# Side-chain swaps in a minibinder against a phage head-tail joining protein

The target is a phage head-tail joining protein from Paracoccaceae.

Target sequence: MSPRLTRPLVLEQEVRQPDGSGGYTGSWEALGTLWAEVRPGSGAARDRAGLASLQQRLKITVRGASQGAESRPQPGQRFRDDARIYLIDAVQESDASGRYLLCRAREEVLA

Starting binder sequence: MRKEELIKRASELMEILKALNEILFEIDDLLEKYPNDKEVQKELEKIKKKVLKVEKGLQKEYQRVQKEIKQ

The predicted pose of the binder on its target:
């Protein structure tokens, strides 16, 4: 059964830039918008009792990209959905023919 | 281009991208339904490539418009 890729998420990559004092500042650049299916992850979500707010592991499925595509998700990148941020922990092919990628992600904790 | 015109353009592009995404859903569903039918696979992959090419172009334009909105 094909996943339902109905949510547009912006894939972002951290860009570090020199700040002129020997250090670096970081920002996030958009690499592209991907249609995604967002599902709860296999780890138990403890979102009802935790003061650390929602720390939810997510399975984010996107269409598999052809080789070398700029918008192919990688660990360390993130998805953005307006104000919500999903940090990508791992990426794997979800099917034998490579039509889809499964991204294991975490929603960023908002204090 | 004025910011309000850019916002309208982005909305129009997103509506087109949503329509292409629905077409891609239908193609992928058929590819999965007939996984061993070589003719179905061949023809749908050909159509899918054409749709993805159009989507890629519109995605670049959408990203460019969004970048200008943030300036």
């Amino acid at each position: 059964m094909s996943p339902r890729l109905t949510r547009p998420l912006v894939l972002e990559q951290e860009v570090r830039q020199p700040d002129g004092s020997g250090g670096y500042t970081g920002s996030w650049e958009a690499l592209g918008t991907l249609w995604a299916e967002v599902r709860p992850g296999s780890g138990a979500a403890r979102d009802r009792a935790g003061l650390a707010s929602l720390q939810q592991r997510l399975k984010i499925t996107v269409r598999g990209a052809s080789q070398g595509a700029e918008s192919r998700p990688q660990p360390g990148q993130r998805f953005r959905d307006d104000a919500r941020i999903y940090l990508i922990d791992a990426v794997q092919e979800s099917d034998a023919s490579g039509r889809y990628l499964l991204c294991r992600a975490r929603e960023e904790v908002l204090a | 281009m004025r910011k309000e015109e850019l916002i309208k353009r982005a909305s129009e592009l997103m509506e087109i991208l949503k329509a292409l995404n629905e077409i891609l859903f239908e193609i992928d569903d058929l590819l999965e339904k007939y996984p061993n039918d070589k003719e179905v696979q061949k023809e749908l992959e050909k159509i899918k490539k054409k749709v993805l090419k159009v989507e890629k172009g519109l995605q670049k334009e959408y990203q460019r418009v969004q970048k200008e909105i943030k300036q």

Every structure and every change in binding described here is computed, and none is measured.

## Along the binder's two helices

Could you tell me whether E to D at position 32, with E to K at position 55, improves the binder's affinity? No, predicted affinity drops. One swap shortens an acid on helix 1 and the other reverses a charge on helix 2. Neither design can be placed reliably on the target, so contacts offer no explanation. The starting design remains the baseline.

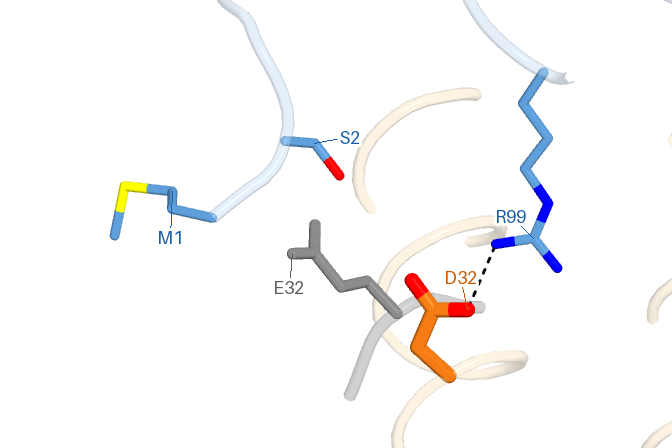
E to D at binder position 32, with the old side chain gray, the new one orange, and target M1, S2 and R99 blue. In every panel, a dashed line is a polar contact in that particular model; the discussion ignores those that don't recur across predictions.

Suppose I introduce N to V at position 21: what happens to binding? It is predicted to decrease. A polar amide on helix 1 becomes a branched hydrophobic group, but the docking remains too uncertain to say why that hurts. The swap is dropped.

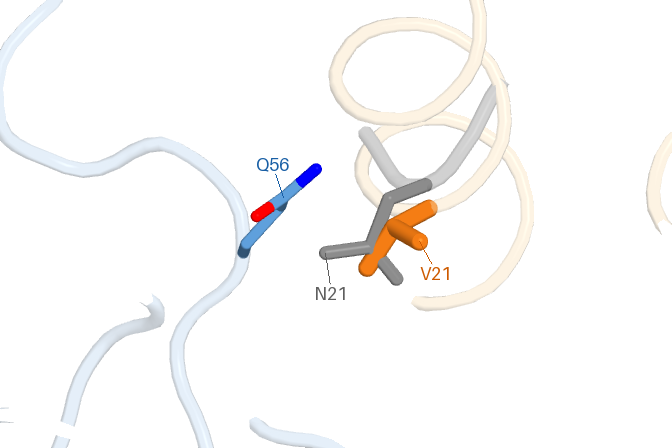
N to V at position 21 near target Q56, with the old binder laid onto the new pose.

Would you expect D to E at position 28, with K to Y at position 48, to destabilise the complex? No, the complex is predicted to be greatly stabilised, and the binder now takes a definite position. On helix 1, E28 forms a salt bridge with target R63, and both hydrogen bonds to and rests against target Y100. On helix 2, Y48 lies against target R99.

Glutamate's extra reach may bring its charge to R63, while a tyrosine ring probably makes a better neighbour for arginine than a positive lysine does. Neither swap can be credited alone, and both enter the baseline.

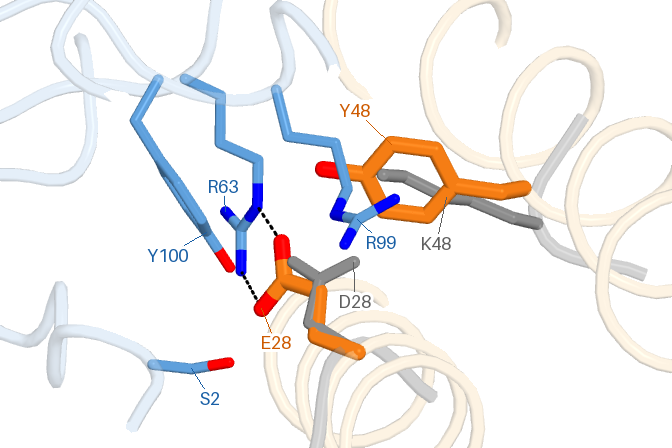
D to E at position 28 and K to Y at position 48, with target S2, R63, R99 and Y100.

## Facing the target's strands and N-terminal stretch

Does K to A at position 56, with Q to L at position 63, weaken or strengthen the association? It is predicted to strengthen it. On helix 2, K56 only grazes target A65, and A56 similarly brushes target Q67 and G68. Binder Q63 rests on target G32 and hydrogen bonds to T33, whereas L63 settles against target A30 and L31. Binder K67 also gains a hydrogen bond to the backbone of target A30.

Leucine plausibly suits this nonpolar patch, though the helix-friendly alanine may contribute too. Both swaps are carried forward.

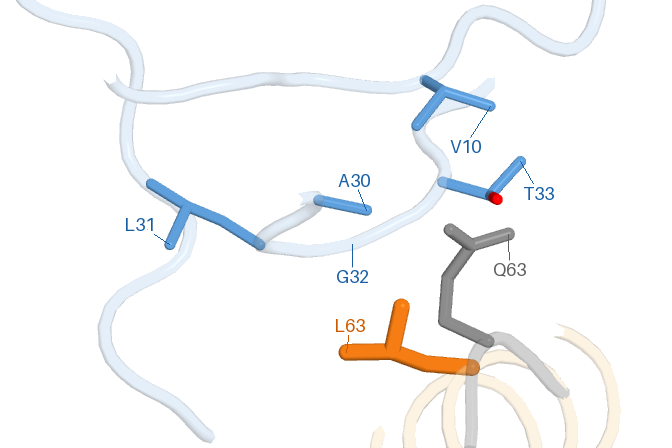
Q to L at position 63, with target V10, A30, L31, G32 and T33.

Can you say whether F to M at position 25 improves affinity? Yes, predicted affinity improves. On helix 1, F25 touches target L5 and T6, and M25 keeps both while also reaching target R4. Meanwhile, binder E28 gains contact with target R99 and binder L31 loses it. A flexible methionine may follow this stretch of the target better than a rigid ring can. M25 joins the baseline.

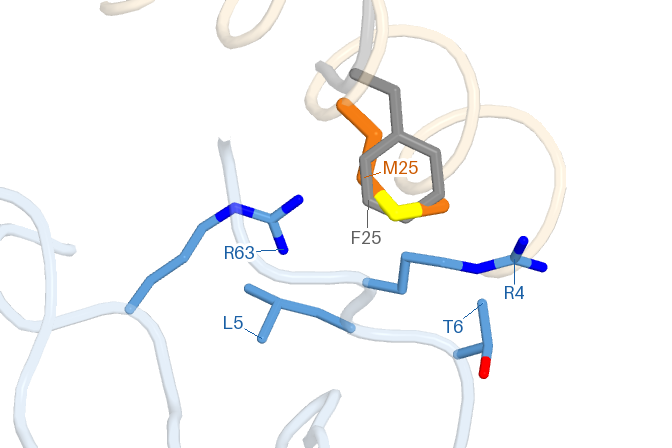
F to M at position 25, with target R4, L5, T6 and R63.

If I introduce Q to K at position 59, what happens to binding? Predicted binding decreases sharply. On helix 2, Q59 lies against target T33 and hydrogen bonds to its backbone. K59 instead meets target W35 and brings its positive charge close to target R63.

The binder shifts: its N21 leaves target W35, and its M25 trades target L5 and T6 for S2. New contacts, from binder L17 to target W35 and binder Y48 to target R63, do not compensate. The lost backbone bond and charge repulsion are likely causes, and Q59 stays.

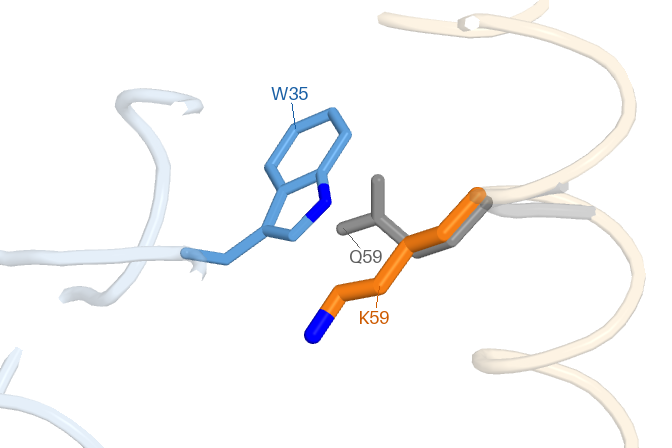
Q to K at position 59 near target W35, with the old binder laid onto the new pose.

## From the ends of helix 2 across to helix 1

Would E to K at position 39 destabilise the complex? No, predicted stability stays about the same. Neither side chain at this early position in helix 2 keeps hold of the target, which probably explains why charge reversal is tolerated. The baseline is unchanged.

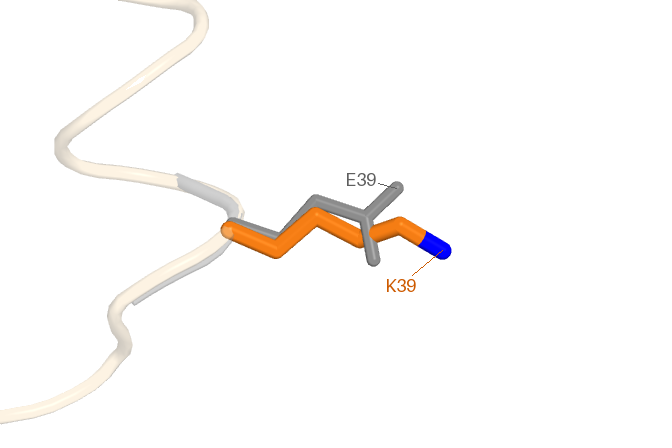
E to K at position 39, with no target residue near enough to draw.

Does the mutant with R to K at position 64 weaken or strengthen the association? It is predicted to do neither. The swap preserves a positive charge late in helix 2, and neither residue makes a lasting target contact. R64 is retained.

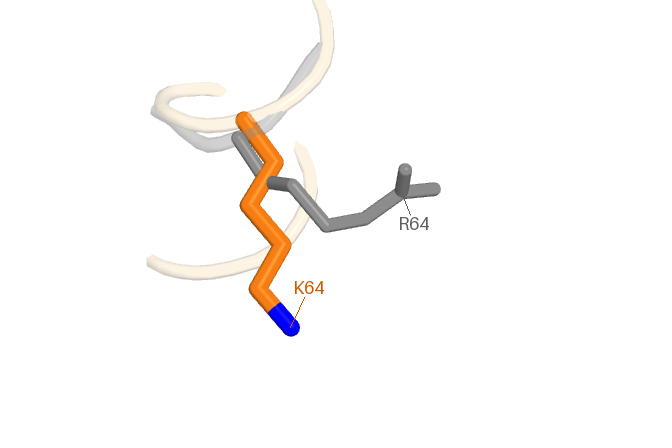
R to K at position 64, with no target residue in drawing range.

Could you tell me whether N to W at position 21, with L to V at position 52, improves affinity? No, predicted affinity drops steeply. In the baseline, binder N21 hydrogen bonds to target R63 and the backbone of target L5, and rests against target W35. Binder L52 only skims target R63 and A65.

The mutant has no dependable placement. Bulky tryptophan probably cannot reproduce asparagine's close polar fit, although a cost from valine cannot be excluded. Both swaps are discarded.

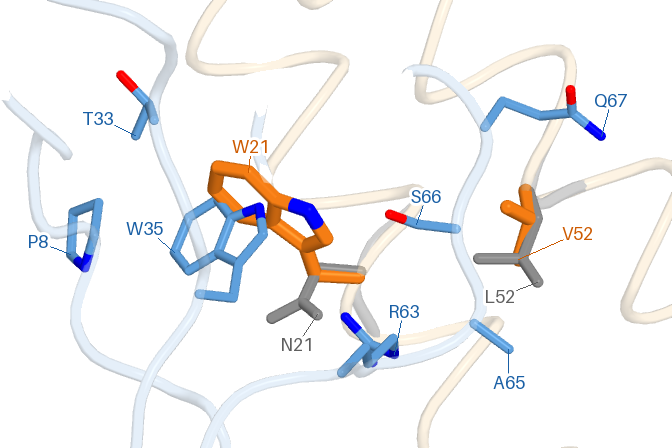
N to W at position 21 and L to V at position 52, laid onto the earlier pose, with target P8, T33, W35, R63, A65, S66 and Q67.

Suppose I introduce K to R at position 3: what happens to binding? Predicted binding stays put. Both residues carry a positive charge at the start of helix 1, and neither engages the target consistently. The baseline keeps K3.

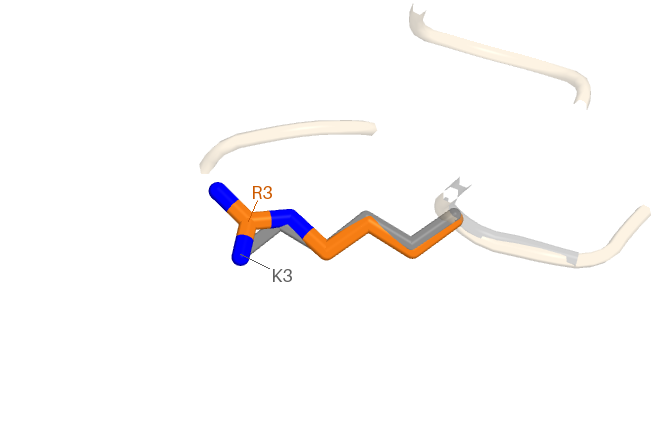
K to R at position 3, with no target residue close enough to show.

Would you expect V to I at position 54 to destabilise the complex? No, modelled stability is much the same. Isoleucine adds a little hydrophobic bulk to helix 2 but, like valine, finds no regular partner on the target. V54 stays.

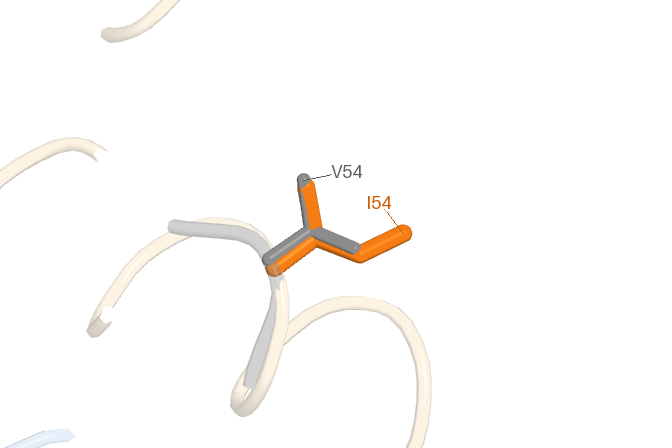
V to I at position 54, with no target residue near enough to appear.

Does E to A at position 26 weaken or strengthen the association? Neither, according to the prediction. Although it adjoins binder M25 on helix 1, this position makes no persistent target contact with either side chain, so its acid seems dispensable. The swap is not adopted.

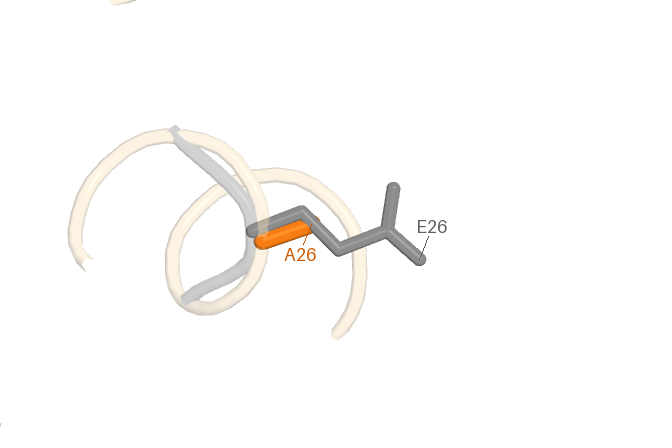
E to A at position 26, with the target too distant to draw.

## Around target R63, W35 and R99

Can you say whether L to M at position 52 improves affinity? No, predicted affinity is steady. Where L52 on helix 2 just reaches target R63 and A65, M52 presses against both and against target S66. The fuller contact brings no clear gain, for reasons the structure leaves open. L52 remains.

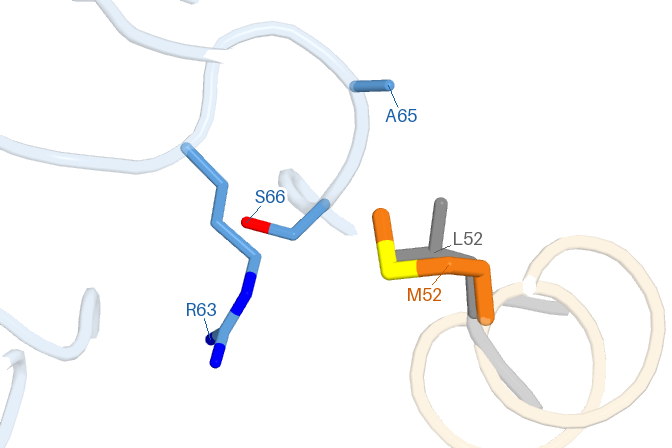
L to M at position 52, with target R63, A65 and S66.

If I introduce M to F at position 14 and E to A at position 68, what happens to binding? It is expected to hold level. On helix 1, M14 leans on target W35, and F14 keeps that contact while adding target P8. Binder position 68 has no lasting partner before or after. Either hydrophobic side chain seems able to cover the tryptophan, and the baseline stands.

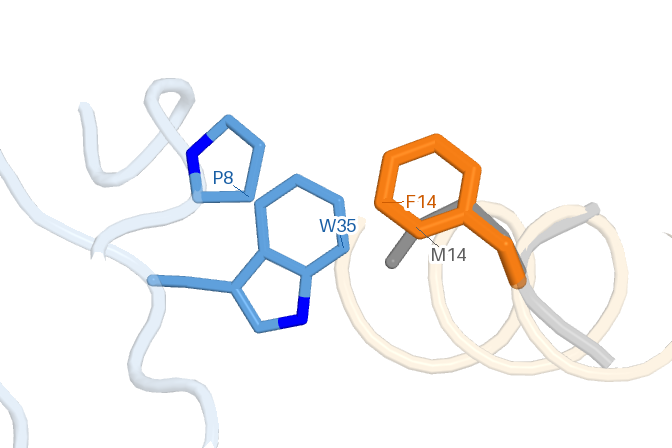
M to F at position 14, with target P8 and W35.

Would E to H at position 45 destabilise the complex? No, computed stability is about the same. On helix 2, E45 forms a salt bridge with target R99, which H45 hardly reaches. Binder L31 regains contact with that arginine as binder E28 loses it. This rearrangement may offset the loss, or the bridge may contribute little. E45 is kept.

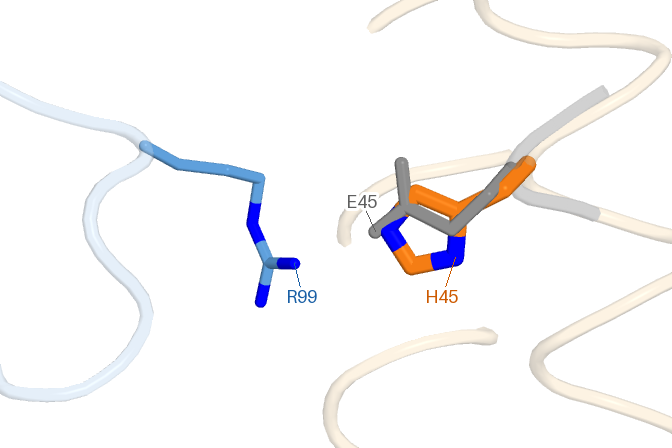
E to H at position 45, with target R99.

Does E to K at position 39, with Q to K at position 59, weaken or strengthen the association? It is predicted to weaken it greatly. Position 39 still has no stable target contact, while position 59 again gives up target T33 for W35.

As the binder shifts, its N21 loses target W35 and R63, and its M25 trades target L5 for S2. Binder L17 meets target W35 and binder E22 forms a salt bridge with target R4, without rescuing the mutant. The earlier single swaps point to K59 as the cause. Neither swap is kept.

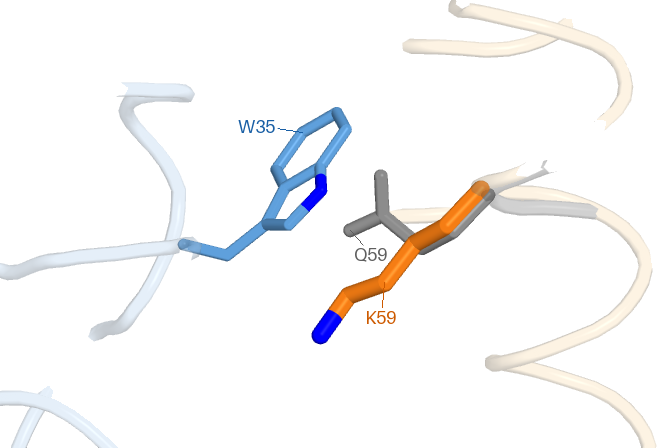
Q to K at position 59 beside target W35, with the old binder overlaid on the new pose.

## Along the helices and back to the target's strands

Could you tell me whether K to L at position 53 improves affinity? No, predicted affinity holds steady. Neither the charged nor the hydrophobic side chain on helix 2 stays in touch with the target, so leucine apparently has nothing there to cover. K53 remains.

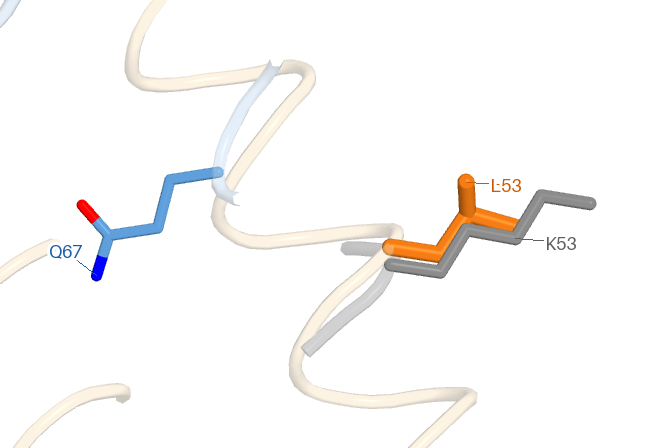
K to L at position 53, with target Q67.

Suppose I introduce K to F at position 18 and N to D at position 21: what happens to binding? Predicted binding decreases, and the binder docks differently. In the baseline, both helix 1 residues touch target W35, and N21 also bonds to target L5 and R63. In the mutant, F18 lies against target K59, L102 and R104. Binder D21 hydrogen bonds to the backbone and side chain of target S42 and touches target R57.

Disturbing the asparagine's bonds may favor this other site, but the two swaps cannot be separated. Both are dropped.

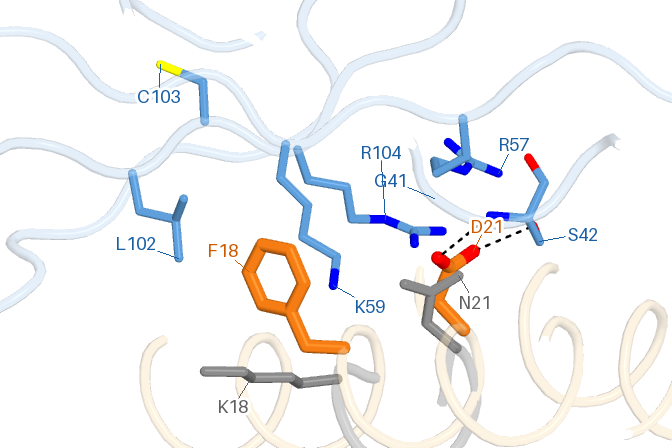
K to F at position 18 and N to D at position 21, with the old binder laid onto the new pose beside target G41, S42, R57, K59, L102, C103 and R104.

Would you expect K to V at position 18, with L to Y at position 63, to destabilise the complex? Yes, it is predicted to be destabilised. Binder V18 touches target W35 as K18 does. Binder Y63 keeps contact with target A30 and hydrogen bonds to its backbone, but lacks leucine's contact with target L31. Binder K67 also loses its salt bridge with target E29. These losses may outweigh the new bond, though valine could also strain helix 1. The baseline stands.

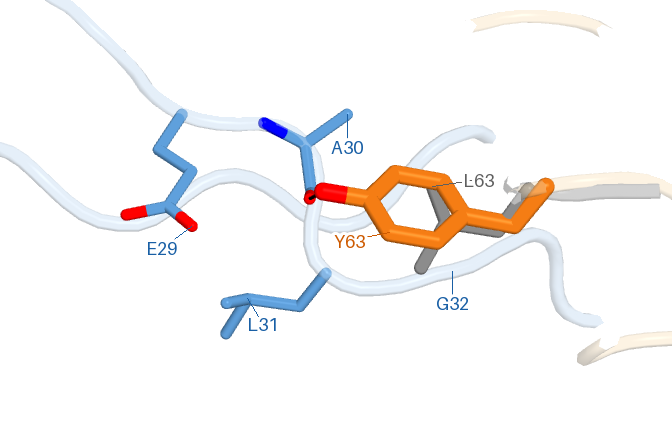
L to Y at position 63, with target E29, A30, L31 and G32.

## The whole interface

The best design is predicted to bind far better than the start. It carries F to M at position 25, D to E at position 28, K to Y at position 48, K to A at position 56 and Q to L at position 63.

Final binder sequence: MRKEELIKRASELMEILKALNEILMEIEDLLEKYPNDKEVQKELEKIYKKVLKVEAGLQKEYLRVQKEIKQ

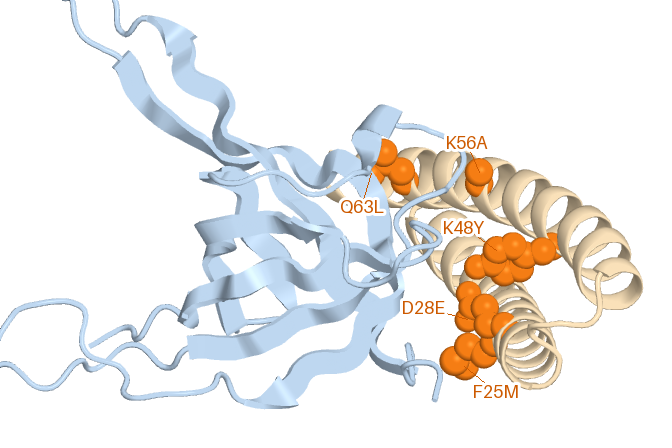
The final complex, with the target pale blue, the binder pale orange and the side chains that differ from the start as orange spheres.

On binder helix 1, the predictions favor a small amide at position 21, bonding to target R63 and the L5 backbone, and flexible methionine at 25 along target R4 to T6. Binder M14 and K18 cover target W35, while binder E32 hydrogen bonds to target M1 and S2. Glutamate at 28 and tyrosine at 48 are favored as a pair around target R63, R99 and Y100.

Further along helix 2, the predictions favor neutral glutamine at 59 for the backbone of target T33. They also favor leucine at 63 against target A30 and L31, together with alanine at 56. Binder K67 and E45 form salt bridges with target E29 and R99, though the latter bridge appears dispensable.

The predictions argue most clearly against lysine at 59. Every mutant that replaces N21 or K18 also fares worse, including the one with tyrosine at 63, although K18 is never changed alone. Extra contact at 14 or 52 brings no predicted gain, and neither do swaps confined to positions that make no lasting contact with the target.